User: The target is the bacterial IS66 family insertion sequence element accessory protein TnpB: MIAADLANVQVWVATTPVDMRKSFDGLAEVVRSFLGHDPLSGSLFVFRNKGGHLVKILWWDRDGLAIYYKRLERGEFQFPRTGKPVIEISPEQLLRLLSGLNVKASKVA

The starting binder is a nanobody: QLQLVESGGGLVQAGGSMRLSCAASRNVADYIVGWHRQAPGKQRELVAKIYKSYTDYADSVKGRFTISRDNTKNTVYLQMNSLKVEDTAVYYCAALRMESLESYWGQGTQVTVSS

This is the structural model for those sequences.
Amino acid sequence: MIAADLANVQVWVATTPVDMRKSFDGLAEVVRSFLGHDPLSGSLFVFRNKGGHLVKILWWDRDGLAIYYKRLERGEFQFPRTGKPVIEISPEQLLRLLSGLNVKASKVA
Amino acid sequence: QLQLVESGGGLVQAGGSMRLSCAASRNVADYIVGWHRQAPGKQRELVAKIYKSYTDYADSVKGRFTISRDNTKNTVYLQMNSLKVEDTAVYYCAALRMESLESYWGQGTQVTVSS
């Protein structure tokens, strides 16, 4: 991922696992109806499975919804631990999360 | 199957208060529960949500609406104060279990705010 492209986007992480059988419309409905965000806004919406080895990232990419889907062959993605159902993280924290590094919640300032 | 039944809607004068109730057919402590509204000719919008102790609100209702719940009664409430004509809508209760992404919707209750 290009760091300049990420610098201007908001990243939202669902803090509880979700069923990865859901795809474009299912995840977009969660974003709109339950997370209170617009799935067409260009923000990134990050979900993981219960085992923590699968991640999906949903976003609107010019003319359609896109999903980035990654499986770790070993270990788990290190999602932030918090009591909130969804949190904002920085693009730098997203890159660390995708590499399997520890992630803390932050606000882009 | 989870059933949600809204109640407490009706007619109220601007500046007044009203409390909506969402009775669930079983425990919803582990669900995200939200109140949505749909005004005539507009898209349905999320106005408040609660998950465990976390609450959040749409900007248009912050400071006027309060979401709460009583897990012993399987009921989620929306306290609406300082009502405006713009708050006129059908209000829906919805619940989502994150692990399954299964969602459940009530049939709605009408709130009409008159000047």

Where do they meet?

Reply: The nanobody covers a helical stretch of the target, including Val30, Ser33, Phe34 and Leu35, and loops carrying Thr16, Val18, Asp19, Lys22 and Pro85. Numbering runs sequentially along each chain, without an antibody scheme. All structures and outcomes here are computed, with none measured experimentally. Each mutant is made from, and compared with, the best design so far, called the template.

User: Binder Ile32 in CDR1 rests against target Phe34 and Pro85, and binder Lys49 in CDR2 hydrogen-bonds to the backbone of target Leu35. Could valine in place of Ile32 plus tyrosine in place of Lys49 weaken the interaction?

Reply: Yes, it likely weakens it greatly. No reliable bound arrangement emerges, and this pair alone cannot show which replacement is responsible.

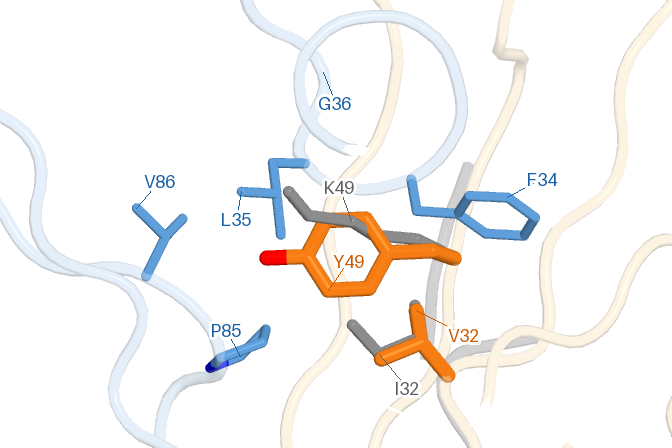
Tyrosine at 49 and valine at 32 near target Phe34, Leu35 and Pro85, with old side chains gray, new ones orange and target residues blue. Only one of the repeated predictions is pictured each time, with dashes for its possible hydrogen bonds; the text follows the consensus of the predictions, so the two can differ.

User: Does valine in place of Ile32 alone make it bind better?

Reply: No, it is predicted to bind far worse, again without a dependable pose. Valine is just one carbon smaller, which suggests that the fit against target Phe34 and Pro85 needs isoleucine's reach.

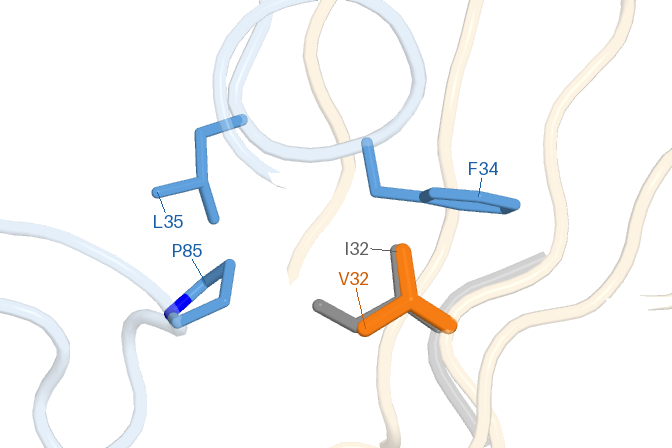
Valine in place of Ile32, beside target Phe34, Leu35 and Pro85.

User: Binder Tyr51 in CDR2 touches target Thr16 and Pro85, while Arg97 in CDR3 has no lasting contact. Would tryptophan in place of Tyr51 with asparagine in place of Arg97 hurt the grip?

Reply: No, it should improve it, and this mutant becomes the template. Trp51 keeps both contacts and adds target Gly83 and Lys84. The larger ring plausibly covers more of that loop, though Asn97 may contribute too.

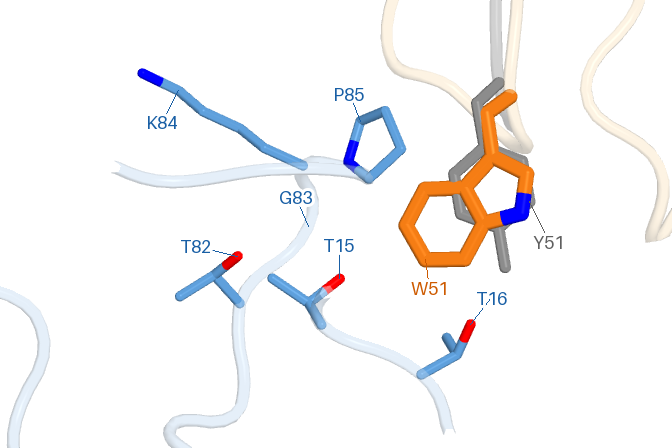
Tryptophan in place of Tyr51, beside target Thr16, Gly83, Lys84 and Pro85.

User: In this template, binder Glu102 in CDR3 forms a salt bridge with target Lys22. Could lysine in place of Glu102, with glutamate in place of the packed Ile32, weaken the interaction?

Reply: Yes, a large loss is predicted, with no settled pose. A charge beside target Phe34 and repulsion from target Lys22 are both possible causes.

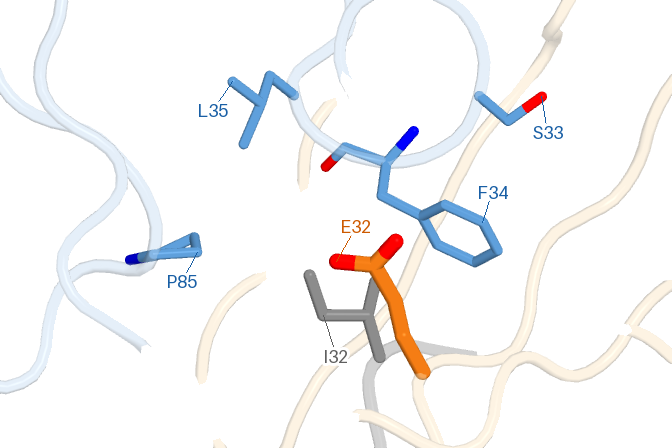
Glutamate in place of Ile32, near target Phe34, Leu35 and Pro85.

User: Binder Met98 in CDR3 only grazes target Ala14, Thr16 through Asp19, and Pro85. Does threonine in place of Met98, with valine in place of Ile32, improve binding?

Reply: No, predicted binding is far worse, and the placement is uncertain. Valine alone does similar damage earlier, so threonine's effect is unknown.

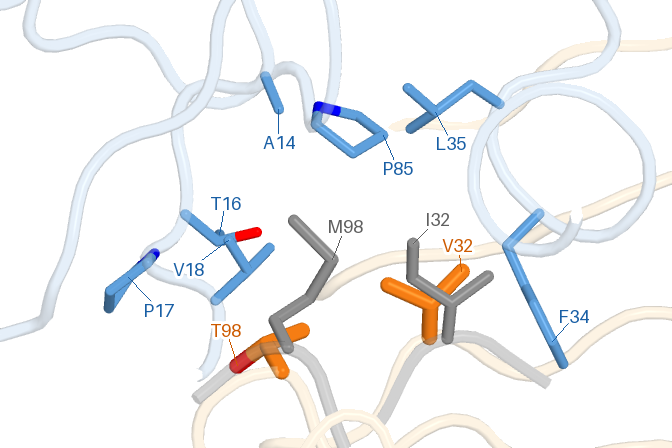
Threonine at 98 and valine at 32, with target Thr16, Val18, Phe34 and Pro85.

User: Binder Leu101 in CDR3 lies against target Val18, Lys22 and Val30. Would aspartate in place of Leu101 hurt the grip?

Reply: Yes, it should weaken binding. Asp101 sits near target Asp19, probably trading nonpolar packing for repulsion. Binder Ile32 also loses target Pro85, and binder Glu99 loses its bonds to target Asp19 and Lys50.

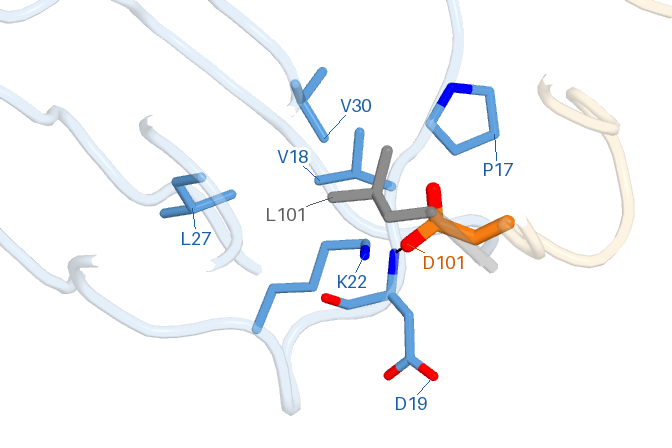
Aspartate in place of Leu101, among target Val18, Asp19, Lys22 and Val30.

User: Binder Trp51 covers target Thr16 and Gly83 through Pro85. Could threonine in place of Trp51 weaken the interaction?

Reply: Yes, it likely weakens it severely, leaving no trustworthy pose. Threonine is presumably too small to cover the same surface.

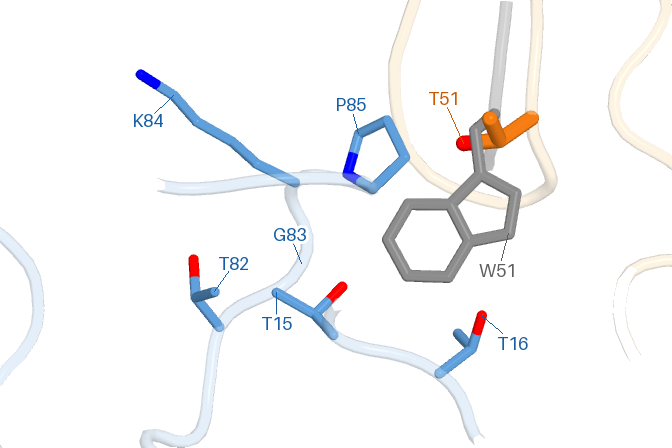
Threonine in place of Trp51, near target Thr16, Gly83, Lys84 and Pro85.

User: Binder Leu96 in CDR3 touches target Val30 and Phe34, sharing Val30 with binder Leu101. Does isoleucine in place of Leu96, with valine in place of Leu101, improve binding?

Reply: Yes, predicted binding goes up, and both enter the template. Ile96 keeps target Phe34, and Val101 keeps target Val18 and Lys22. Both give up Val30, which binder Met98 now meets. CDR3 may repack more comfortably, but neither replacement can be credited alone.

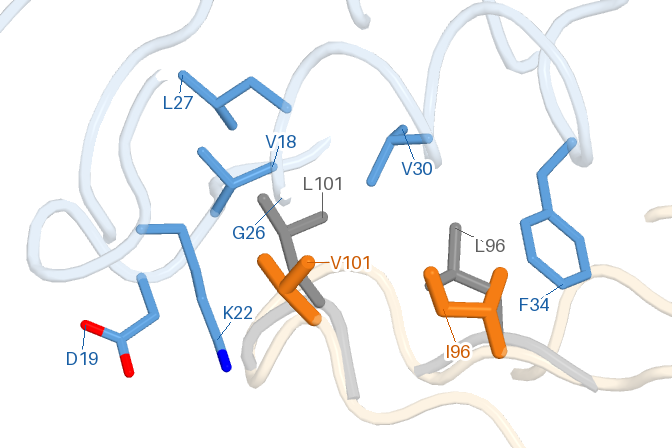
Valine at 101 and isoleucine at 96, with target Val18, Lys22, Val30 and Phe34.

User: Binder Glu102 now has no persistent target contact. Would aspartate in place of Glu102 hurt the grip?

Reply: Yes, weaker binding is expected. Asp102 has no regular partner either, and binder Met98 gains target Leu35. The contacts don't explain the loss.

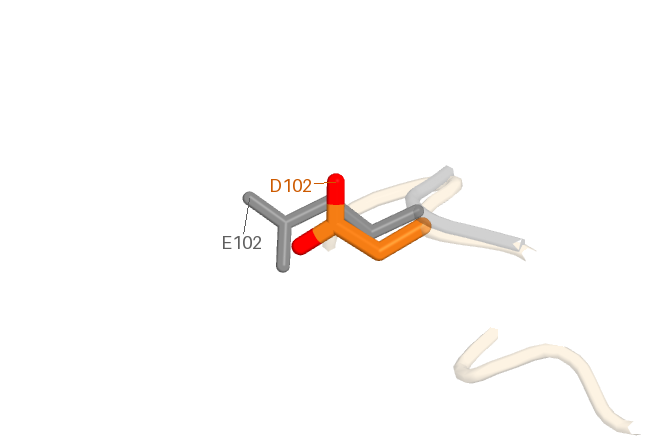
Aspartate in place of Glu102, with no target residue near enough to draw.

User: Binder Ile32 now just brushes target Phe34, Leu35 and Pro85. Could threonine in place of Ile32 weaken the interaction?

Reply: Yes, likely by a lot, and no clear pose remains. Despite the light contact, isoleucine's nonpolar bulk seems important, perhaps also for shaping the binder's loops.

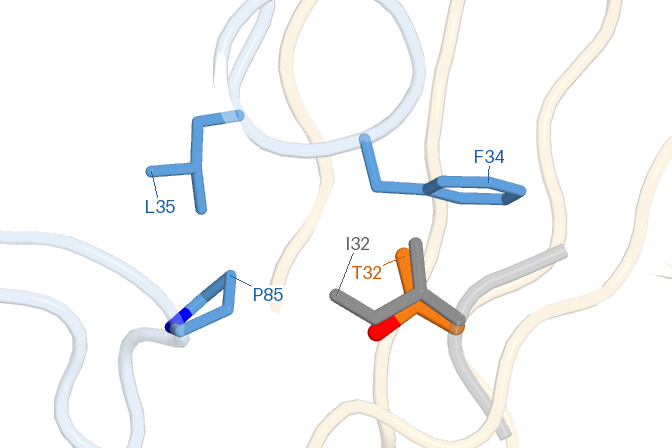
Threonine in place of Ile32, beside target Phe34, Leu35 and Pro85.

User: Binder Glu99 in CDR3 makes a backbone-to-backbone hydrogen bond with target Asp19 and leans on target Lys50 in a salt bridge. Does proline in place of Glu99 improve binding?

Reply: Yes, binding is predicted to rise, and Pro99 joins the template. It gives up Lys50, keeps the backbone bond and meets target Thr16. Its ring may hold the loop in a shape suited to that bond.

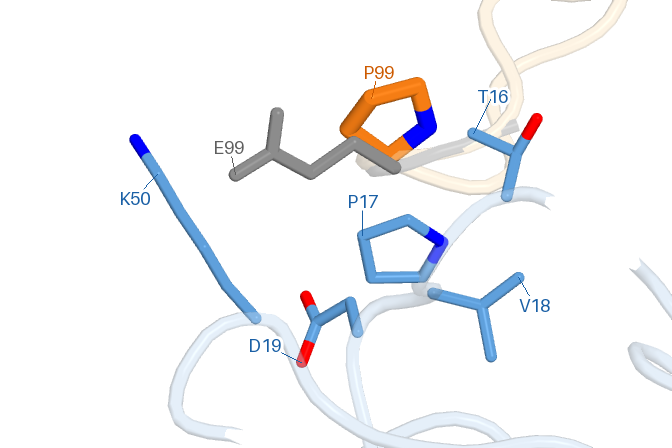
Proline in place of Glu99, with target Thr16, Asp19 and Lys50.

User: Binder Trp51 lies along target Gly83 through Pro85, and binder Ile96 touches target Phe34. Would serine in place of Trp51 with phenylalanine in place of Ile96 hurt the grip?

Reply: Yes, it should weaken binding sharply, with no convincing pose. Losing the ring at 51, crowding at 96, or both could be responsible.

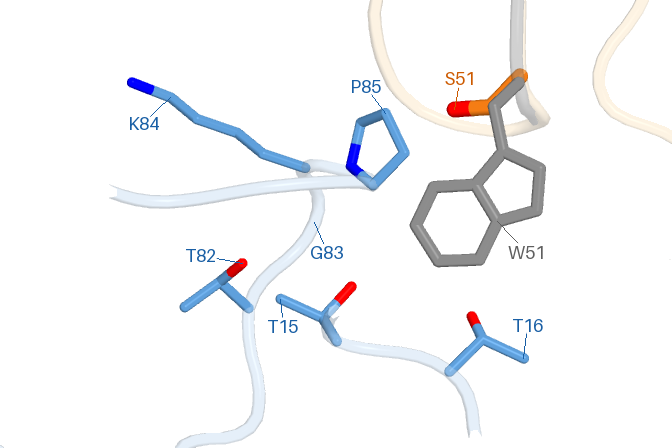
Serine in place of Trp51, overlaid on the template's pose near target Thr16, Lys84 and Pro85.

User: Could leucine in place of Ile96, against target Phe34, weaken the interaction?

Reply: Yes, it likely does. Yet Leu96 touches both target Val30 and Phe34, and binder Met98 gains target Val18, so lost contacts aren't the explanation. Isoleucine's branching near the backbone may suit this position better.

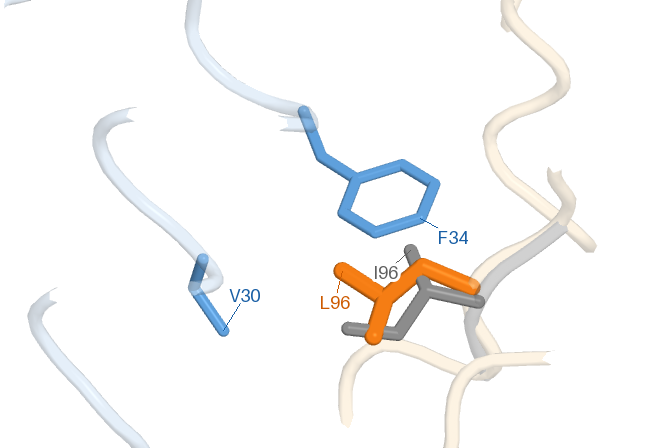
Leucine in place of Ile96, beside target Val30 and Phe34.

User: Binder Met98 now rests on target Thr16 and Val30. Does arginine in place of Met98 improve binding?

Reply: No, it is predicted to bind far worse, with no reliable placement. A long, charged side chain probably fits poorly in this largely nonpolar spot.

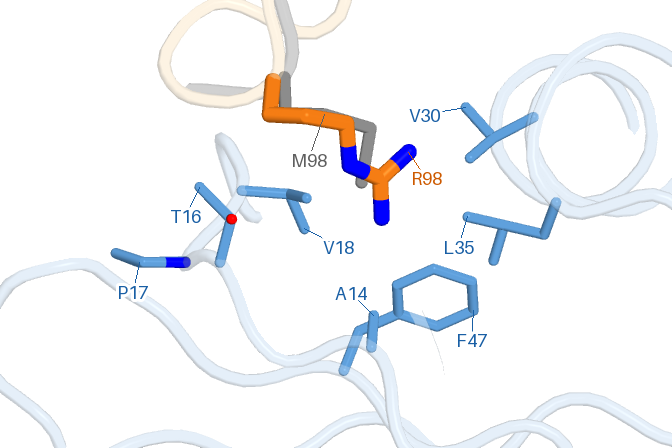
Arginine in place of Met98, overlaid on the template's pose among target Thr16, Val18, Val30 and Leu35.

User: Binder Val101 touches target Val18 and Lys22. Would leucine in place of Val101 hurt the grip?

Reply: No, it should improve it, so Leu101 returns to the template. It keeps those contacts and reaches target Val30, as does binder Ile96. The longer side chain seems to fill the patch better, which suggests that the earlier paired gain comes from Ile96.

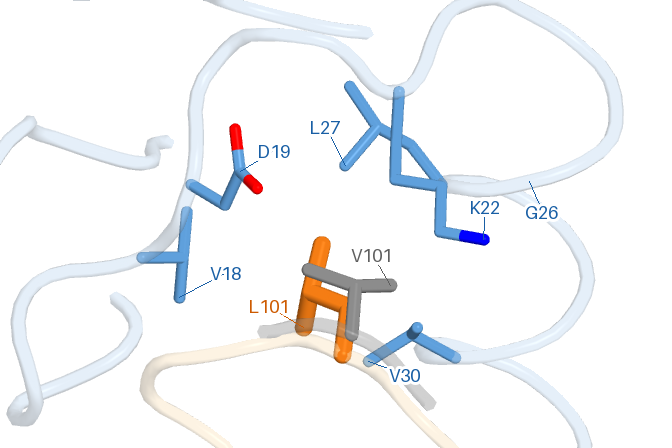
Leucine in place of Val101, among target Val18, Lys22 and Val30.

User: Binder Ile32 contacts target Pro85, and binder Ala95 in CDR3 skims target Phe34. Could proline in place of Ile32 with methionine in place of Ala95 weaken the interaction?

Reply: Yes, a steep loss is predicted, and the pose is unresolved. Proline may distort CDR1, or methionine may crowd its neighbors.

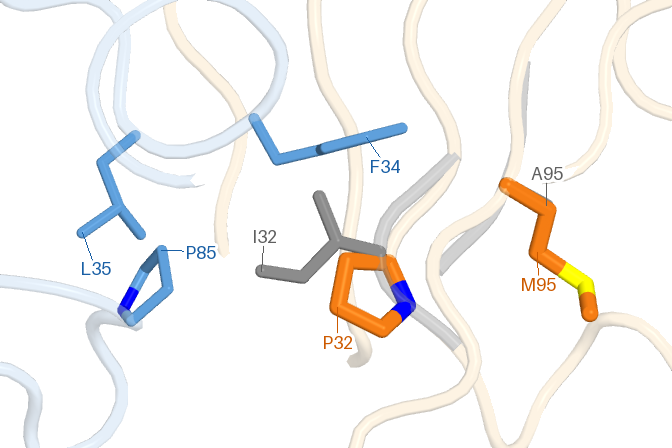
Proline at 32 and methionine at 95, overlaid on the template's pose near target Phe34, Leu35 and Pro85.

User: Binder Pro99 meets target Thr16 and Asp19, while binder Leu101 meets target Val18, Lys22 and Val30. Does phenylalanine in place of Pro99, with isoleucine in place of Leu101, improve binding?

Reply: No, predicted binding is far worse. Phe99 keeps the Asp19 bond but shifts to Val18, and Ile101 adds target Gly26. Binder Trp51 gains Thr16, and binder Ser100 gains a backbone hydrogen bond to Lys22. However, binder Ile32, Ile96 and Met98 lose target Pro85, Val30 and Thr16, respectively. Those losses, or a looser loop, may outweigh the gains.

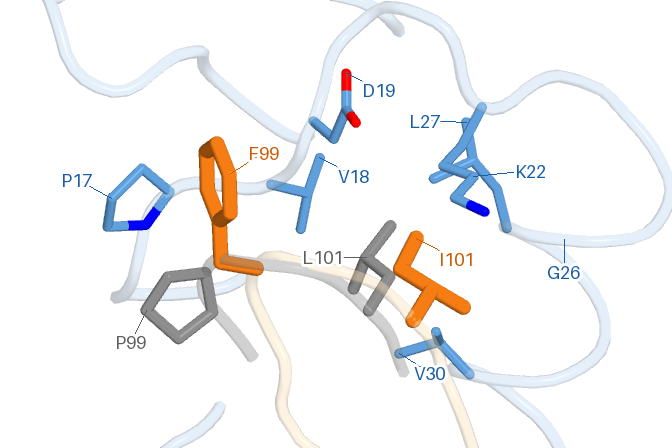
Isoleucine at 101 and phenylalanine at 99, with target Val18, Asp19, Lys22, Gly26 and Val30.

User: Which design comes out best?

Reply: The one carrying Trp51, Ile96, Asn97 and Pro99, predicted to bind far better than the start, with a confidently modelled interface: QLQLVESGGGLVQAGGSMRLSCAASRNVADYIVGWHRQAPGKQRELVAKIWKSYTDYADSVKGRFTISRDNTKNTVYLQMNSLKVEDTAVYYCAAINMPSLESYWGQGTQVTVSS

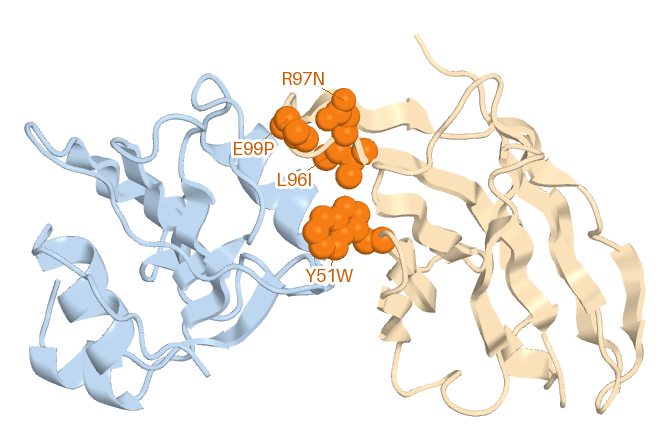
The final complex, with the target pale blue, the binder pale orange and side chains that differ from the start as orange spheres.

User: What does this target want from a binder?

Reply: The predictions favor closely fitted nonpolar side chains: binder Ile96, Met98 and Leu101 around target Val30, and isoleucine at 32 with a large aromatic at 51 by target Pro85. They also favor proline at 99, whose backbone pairs with target Asp19. Binder His36 and Lys49 hydrogen-bond to the helix backbone, and binder Tyr54, Ala94, Ser103 and Trp105 add packing, though none of these is varied alone.

The predictions argue against shrinking 32 or 51, putting arginine at 98 or aspartate at 101, and shortening Glu102. Shape seems to matter more than simply adding contacts.